The target is a DnaA N-terminal domain-containing protein from an unclassified Bosea.

Target sequence: MAVVPWYDEDDFADLLAIGGHDTDPRQSYQIWYRSAMQSVDDLLRAGNAVAFVTIKPQAYVTWLAGRENTPEMRRRYAEHLATEPREKADAAEANRLG

Starting minibinder sequence: MSEEEKYKVIKYTYKNGDKIVNIYEIITPRYTRYNIYYEDKEKKEKKLLFIEILYKKGSKAYDAIIEFIKKRIKSLLEQ

Computed backbone of the complex, before any changes:
């Protein structure tokens, strides 16, 4: 399962405002979106399961608790969000198959 | 408590000759999950695509992901 951090356009400025060495405060959402969707397509072509996890920047900053904003930390936060719903979804899927 | 977890499962089936796509749309209060099962009976090939979208009602990002999923399904049936 490849967990992909995702953002609404309206939240993108708030994401960039967090900062980080990999972020450019002048990056457009459109440029980010094109690159992100290409990466997702590559993951799917390689046979990976994909989970789009929409991140709210304010909640992410709280979870980050002063740690550095990095691509790995954004992915870990998305994985954190996906784990709890995934456990419930796996139970529901097991019931459907049984 | 099972009453706390309301969800809906909707199944879609699409065929193009020996190619079959079965899609399970699992809708919960928190996310929508697509379990996509592709089979090609002639080539004896199977592919699994699992896509989850944490729920964001009315967002442009959500709609764009749905369009991406539709294109991927079409590509599987036409490959």
């Amino acid at each position: 399962m490849a967990v992909v951090p995702w953002y609404d356009e309206d939240d993108f400025a708030d994401l960039l405002a967090i900062g980080g060495h990999d972020t450019d405060p002048r990056q457009s959402y459109q440029i980010w979106y094109r690159s992100a969707m290409q990466s997702v397509d590559d993951l799917l072509r390689a046979g990976n399961a994909v989970a789009f996890v929409t991140i709210k920047p304010q909640a992410y900053v709280t979870w980050l608790a002063g740690r550095e904003n990095t691509p790995e930390m954004r992915r870990r936060y998305a994985e954190h969000l996906a784990t709890e719903p995934r456990e419930k979804a796996d139970a529901a899927e097991a019931n459907r198959l049984g | 408590m099972s009453e706390e977890e309301k969800y809906k499962v909707i199944k879609y089936t699409y065929k193009n000759g020996d190619k079959i796509v079965n899609i399970y749309e699992i809708i919960t209060p928190r996310y929508t999950r697509y379990n996509i099962y592709y089979e090609d009976k002639e080539k004896k090939e199977k592919k699994l695509l699992f896509i989850e979208i944490l729920y964001k009602k009315g967002s442009k990002a959500y709609d764009a992901i749905i369009e991406f999923i539709k294109k991927r399904i079409k590509s599987l049936l036409e490959q």

All structures and changes in binding described here are computed predictions, not laboratory measurements.

## Variant 1

Hypothetically, would Leu54Gln make this binder worse or better at binding the target?

Prediction: Neither, so the starting design remains the incumbent, the best so far. Leu54, on the binder's fourth strand, rests against target Val53 and Pro85. Glutamine gives up that packing but keeps the backbone hydrogen bonding to target Phe52, suggesting that strand pairing matters more here than the side chain.

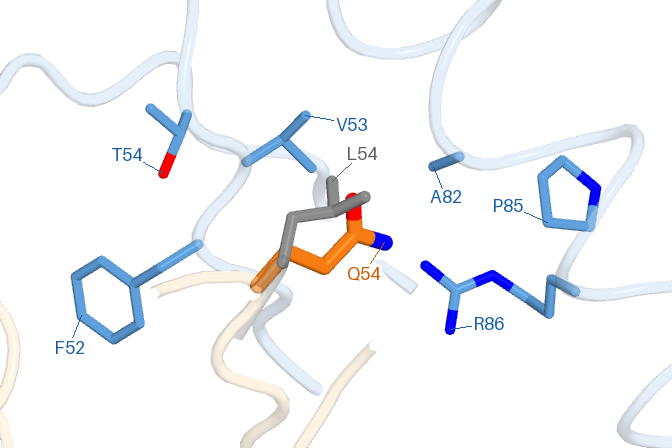
Leu54Gln near target Phe52, Val53 and Pro85, with the old side chain gray, the new one orange and target residues blue. Only one of the repeated predictions is pictured each time, with dashes for its possible hydrogen bonds; some don't hold up in repeat predictions, and the text doesn't count them.

## Variant 2

Will the target be bound less tightly after Ala61Leu?

Prediction: Yes, less tightly. Ala61, on the binder's helix, sits against target Asp8, whereas the leucine variant has no reliable bound arrangement. The larger side chain may keep the helix from seating properly. Alanine stays.

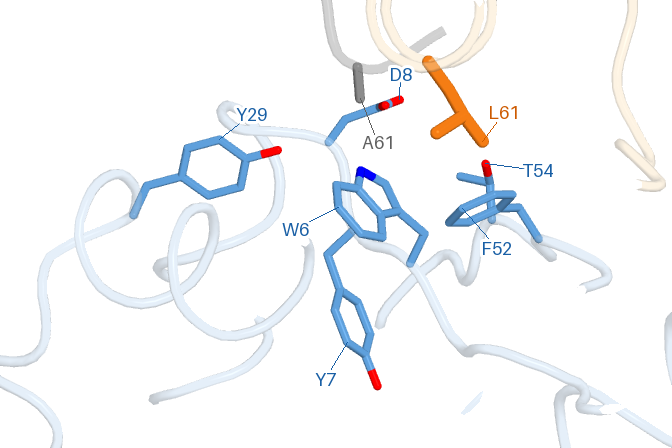
Ala61Leu among target Trp6, Asp8 and Phe52.

## Variant 3

If you tried Tyr7Ile, Ala61Leu and Ile65Val together, what would you anticipate for binding?

Prediction: A decline, so none is kept. In the incumbent, loop residue Tyr7 has no lasting target contact, Ala61 meets target Asp8, and Ile65 reaches from the helix to target Trp6 and Phe52. The variant cannot be placed with confidence. Ala61Leu, already unfavorable alone, could be enough to explain this.

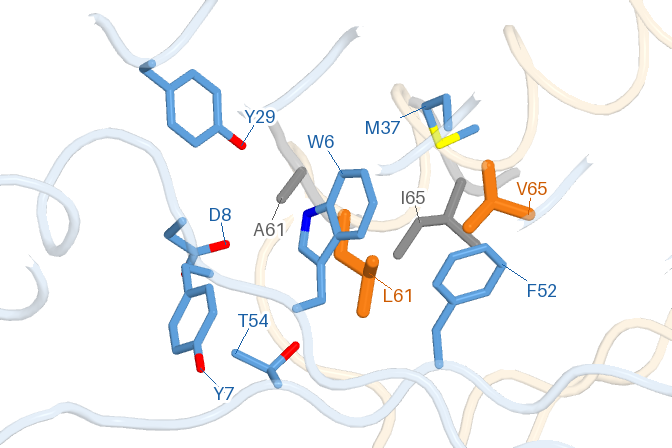
Ala61Leu and Ile65Val near target Trp6, Asp8 and Phe52.

## Variant 4

Which direction does the modelled affinity move with Ile53Leu and Ile65Val?

Prediction: Downward, and the incumbent stands. Binder Ile53, on the fourth strand, only grazes target Phe52, while Ile65 lies against both that ring and target Trp6. After the substitutions, the binding geometry is uncertain. Valine, a carbon shorter, may cover the aromatic patch less well, but the two effects cannot be separated.

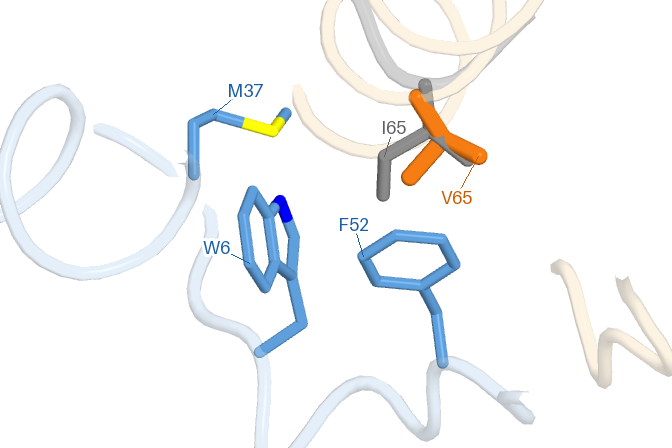
Ile65Val beside target Trp6, Met37 and Phe52.

## Variant 5

Is the variant with Glu5Asp and Tyr37Glu a stronger binder than the incumbent?

Prediction: No, roughly equivalent, and it is not adopted. Neither binder position, 5 in a loop or 37 on the third strand, touches the target consistently before or after. That probably explains the tolerance, although the binder does shift on the target.

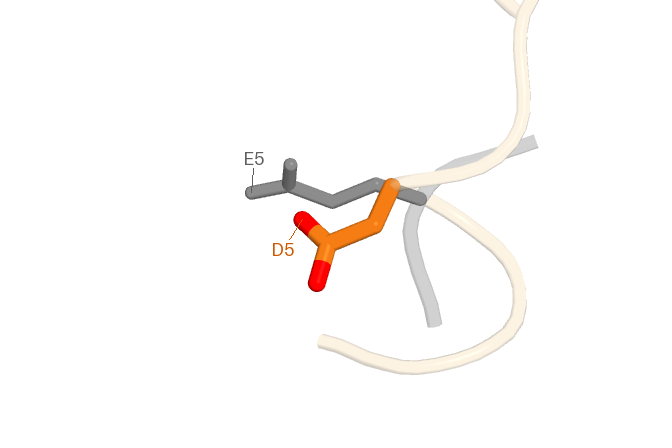
Glu5Asp, with the old binder overlaid on the new pose and no target residue near enough to draw.

## Variant 6

If Val9Asp, Ala61His and Ile65Trp were the only differences from the incumbent, would binding remain the same?

Prediction: No, it would decrease, so the set is dropped. Val9, on the binder's first strand, originally touches target Arg96, while Ala61 meets target Asp8 and Ile65 meets target Trp6 and Phe52. No dependable complex emerges for the variant. Bulky rings might crowd the helix face, though the new charge could also contribute.

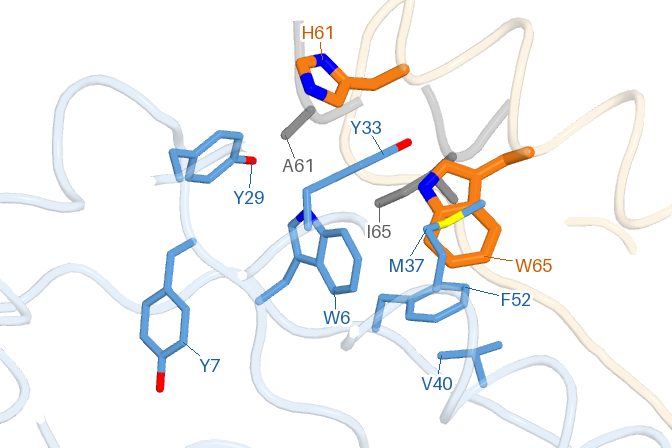
Ile65Trp and Ala61His near target Trp6, Tyr33 and Phe52.

## Variant 7

Would Tyr37Phe be expected to make binding worse or better?

Prediction: Neither, and tyrosine stays. Binder Tyr37 has no regular partner on the target, so losing its hydroxyl plausibly costs little. The variant's placement is uncertain, however, which makes this reading tentative.

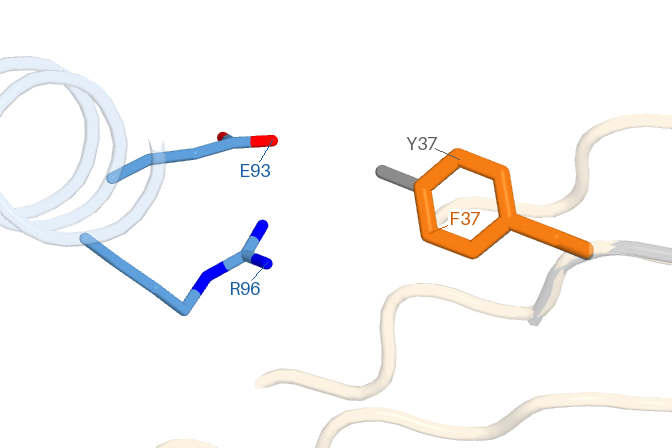
Tyr37Phe near target Glu93 and Arg96, with the variant overlaid on the earlier design's pose.

## Variant 8

Will the target be held less tightly after Phe50Tyr, Lys56Pro and Ile65Thr?

Prediction: Yes, less tightly, so the incumbent remains. Phe50, on the binder's fourth strand, touches target Ala49 and pairs with the backbone of target Val50. Binder Lys56, in a loop, has no steady contact. The variant's own contacts cannot be assigned reliably. Polar threonine may suit target Trp6 and Phe52 poorly, but the other substitutions could share the blame.

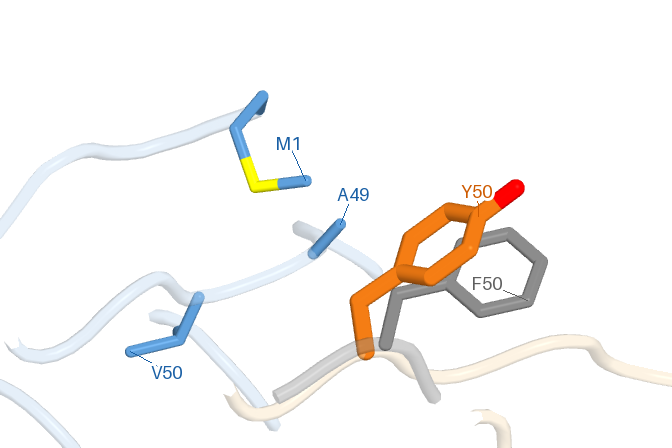
Phe50Tyr near target Met1, Ala49 and Val50, with the variant overlaid on the earlier design's pose.

## Variant 9

What outcome for binding would you anticipate from Ala64Val with Phe68Val?

Prediction: A decline, and both are discarded. On the binder's helix, Ala64 lies against target Tyr33, and Phe68 spreads across Met37, Val40, Asp41 and Leu44 of a target helix. The variant finds no convincing position. Valine is probably too small to replace the ring on this largely nonpolar surface, though neither substitution is tested alone.

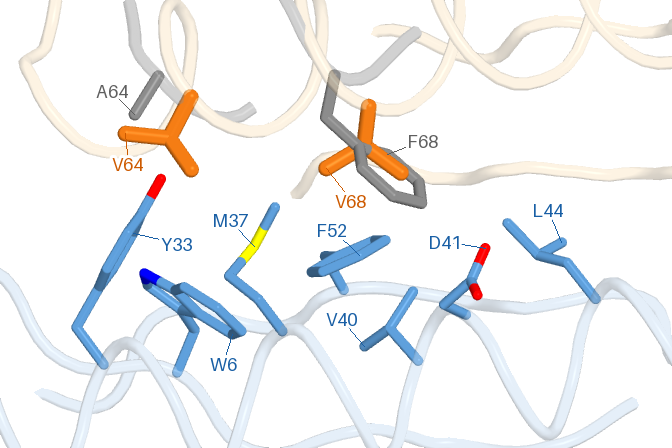
Phe68Val and Ala64Val facing target Tyr33, Met37, Val40 and Leu44.

## Variant 10

Which way does the computed affinity move with Leu49Ile, Ala61Pro and Phe68Trp?

Prediction: Downward, leaving the incumbent in place. Beforehand, Leu49 on the binder's fourth strand joins Phe68 against target Leu44, and Ala61 meets target Asp8. Afterward, the complex is too uncertain to interpret. Proline may disturb the helix backbone, and tryptophan may be too large for the phenylalanine's site.

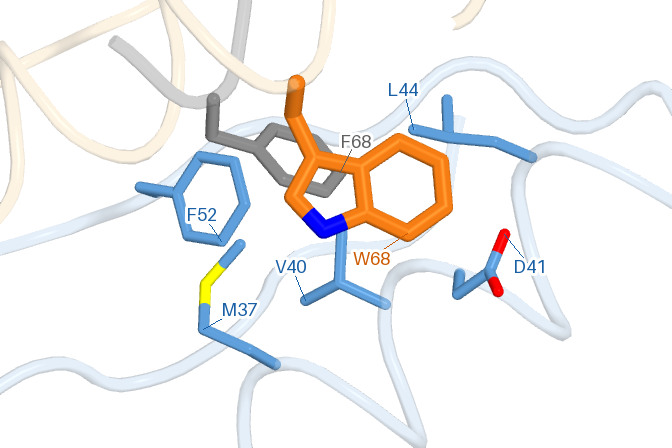
Phe68Trp beside target Met37, Val40, Asp41 and Leu44.

## Variant 11

Is the Phe50Val variant a stronger binder than the incumbent?

Prediction: Yes, far stronger, and it becomes the incumbent. Like phenylalanine, the binder's new valine touches target Ala49 and hydrogen-bonds through its backbone to target Val50. Next door, binder Leu49 loses contact with target Leu44. These contacts do not explain so large a gain. One possibility is that valine, whose β-branched shape favors strands, steadies the edge that pairs with the target.

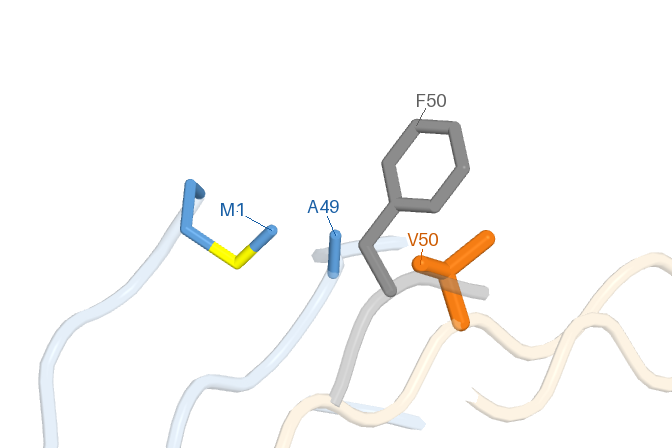
Phe50Val beside target Met1 and Ala49.

## Variant 12

If Arg30Lys, Ser59Thr and Phe68Leu were the only changes to the incumbent, would binding stay the same?

Prediction: No, it would decrease, so none is carried forward. Leu68 keeps target Met37 and Val40 but no longer reaches Asp41 or Leu44. In the binder's loops, Lys30 loses arginine's contact with target Pro85, while position 59 still just brushes target Asp8.

Elsewhere, binder Arg72 trades its salt bridge with target Asp41 for packing against Arg45, binder Leu49 regains target Leu44, and binder Val50 leaves target Ala49. Reduced coverage at position 68 is a plausible cause, though not an isolated one.

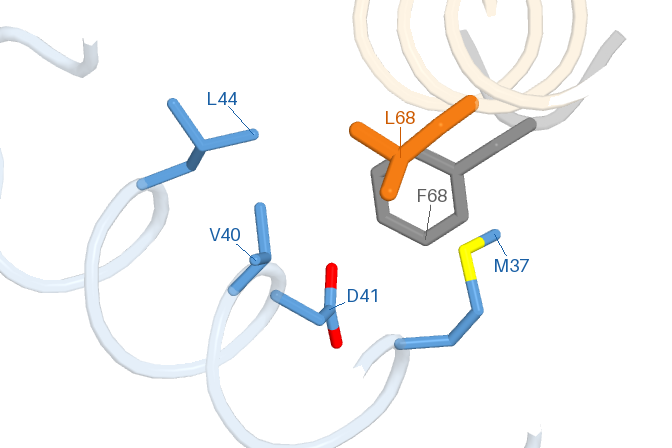
Phe68Leu facing target Met37, Val40, Asp41 and Leu44.

## Variant 13

Hypothetically, would Pro29Tyr with Ala64Glu make binding worse or better?

Prediction: Better, and the pair enters the incumbent. Glu64 retains alanine's packing and backbone hydrogen bond with target Tyr33, and adds a hydrogen bond to target Tyr29. It also approaches the like charge of target Glu9, perhaps offset by a new salt bridge from binder Lys60 to that residue. The binder's own position 29, in a loop, has no persistent contact either way. The polar additions may help, but so might an indirect effect of replacing proline.

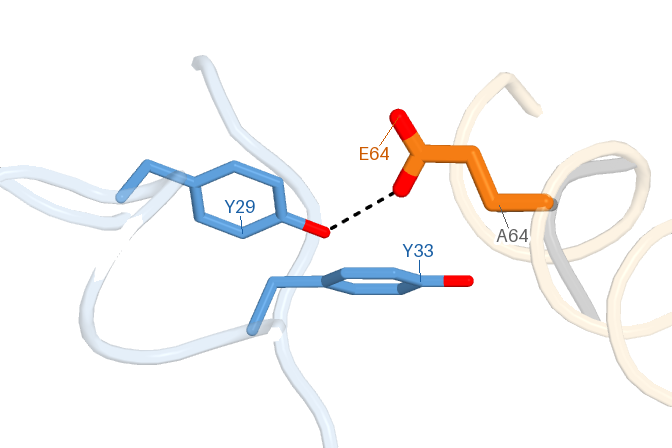
Ala64Glu beside target Tyr29 and Tyr33.

## Variant 14

Will the target be bound less tightly after Lys56Gly, Glu64Ala and Lys71Arg?

Prediction: No, more tightly, making this the incumbent. The restored Ala64 still rests on target Tyr33, shedding both the hydrogen bonds of Glu64 and its closeness to target Glu9. The binder's Lys60 salt bridge also disappears. Gly56 now lightly touches target Thr54, and binder Tyr55 moves from Thr54 to target Leu81. Position 71, on the binder's helix, remains without a steady partner.

Relief of charge repulsion or a more flexible loop could explain the gain. Since glutamate proves dispensable here, Pro29Tyr may have contributed to the previous step.

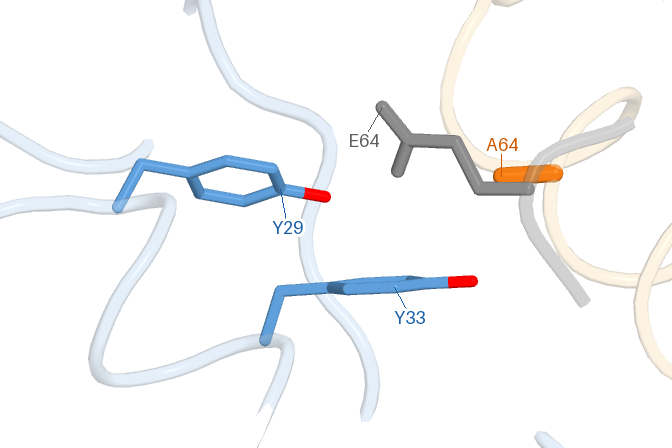
Glu64Ala beside target Tyr29 and Tyr33.

## Variant 15

If you tried Ile51Met in the binder, what would you expect for binding?

Prediction: Essentially no change, so isoleucine stays. Either side chain reaches from the fourth strand to target Leu44 and Phe52, suggesting that this hydrophobic site accepts some variation in shape. Binder Arg72 is no longer close to the like-charged target Arg45, with no evident benefit.

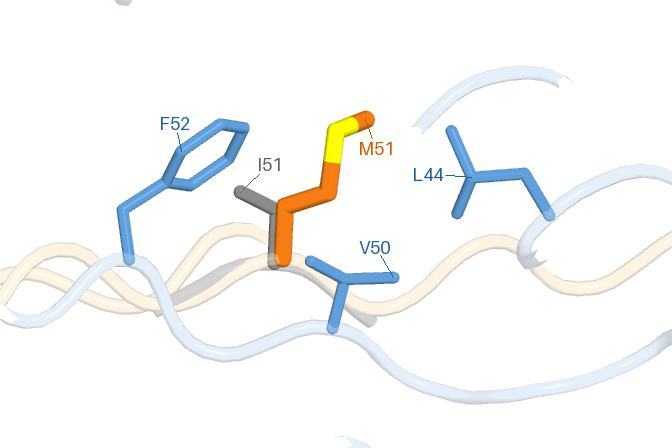
Ile51Met among target Leu44, Val50 and Phe52.

## Variant 16

In which direction do Tyr37His, Ala61Leu and Ile65Val move the modelled affinity?

Prediction: Sharply downward, and the incumbent holds. Val65 keeps target Phe52 but loses Trp6. Leu61 now packs against target Trp6, Phe52 and Thr54 instead of Asp8, while retaining the backbone hydrogen bond to Asp8. Binder position 37 still lacks a steady contact.

Binder Leu54 gains contact with target Ala51, and binder Lys60 forms a salt bridge with target Asp10, but added contacts need not mean a better fit. As in Variant 2, leucine may displace the helix, and the shorter valine may compound the loss.

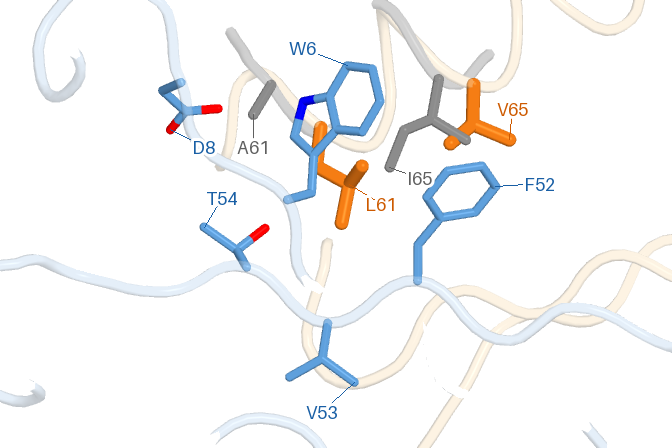
Ala61Leu and Ile65Val near target Trp6, Asp8, Phe52 and Thr54, with the old binder overlaid on the new pose.

## Variant 17

Is the variant carrying Asn35His and Phe68Val a stronger binder than the incumbent?

Prediction: No, far weaker, and it is set aside. Val68 reaches only target Met37, giving up Val40, Asp41 and Leu44, and binder Arg72 loses its salt bridge to target Asp41. Position 35, on the binder's third strand, makes no stable contact before or after. The missing ring is therefore the likelier cause, in keeping with Variants 9 and 12.

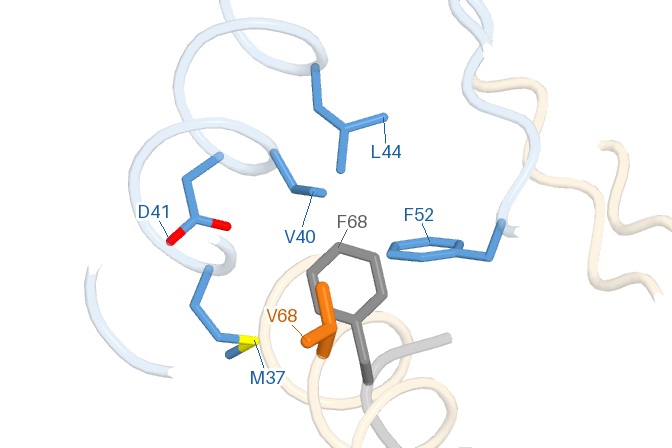
Phe68Val facing target Met37, Val40, Asp41 and Leu44.

## The resulting design

The best design is Variant 14, which differs from the start by Pro29Tyr, Phe50Val, Lys56Gly and Lys71Arg. It is predicted to bind far better than the starting design, and its interface is modelled with confidence.

Final sequence: MSEEEKYKVIKYTYKNGDKIVNIYEIITYRYTRYNIYYEDKEKKEKKLLVIEILYGKGSKAYDAIIEFIKRRIKSLLEQ

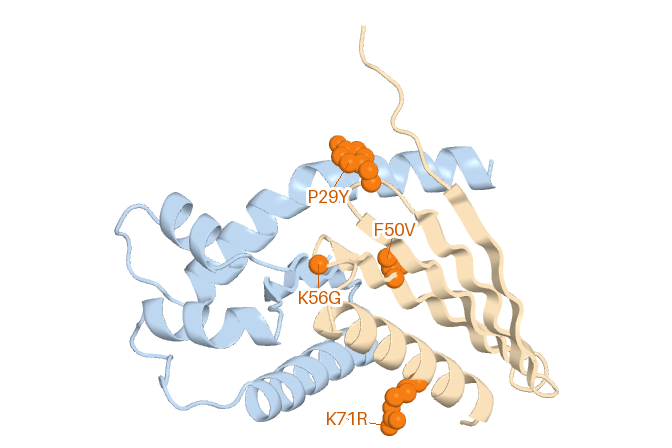
The whole final complex, with the target pale blue, the binder pale orange and side chains that differ from the start as orange spheres.

## What this target wants

The predictions favor a binder strand whose positions 50, 52 and 54 pair, backbone to backbone, with target Val50, Phe52 and Thr54. Valine at binder position 50 gives the only gain traceable to a single substitution. Position 51 suits a hydrophobic residue, isoleucine or methionine, against target Leu44 and Phe52, while position 54 tolerates leucine or glutamine.

On the binder's helix, they favor a small alanine at 61 beside target Asp8, isoleucine at 65 against target Trp6 and Phe52, and phenylalanine at 68 across target Met37, Val40, Asp41 and Leu44. Position 64 accepts alanine or glutamate against target Tyr33. Around this core, the best design has salt bridges from Arg30 to target Glu84 and from Arg72 to target Asp41, while its Tyr31 and Tyr55 rest on the target helix bearing Leu81, Pro85 and Ala89.

The predictions argue most directly against leucine at binder position 61. Histidine or proline there, valine, threonine or tryptophan at 65, and valine, leucine or tryptophan at 68 also look best avoided, although each appears only alongside other substitutions.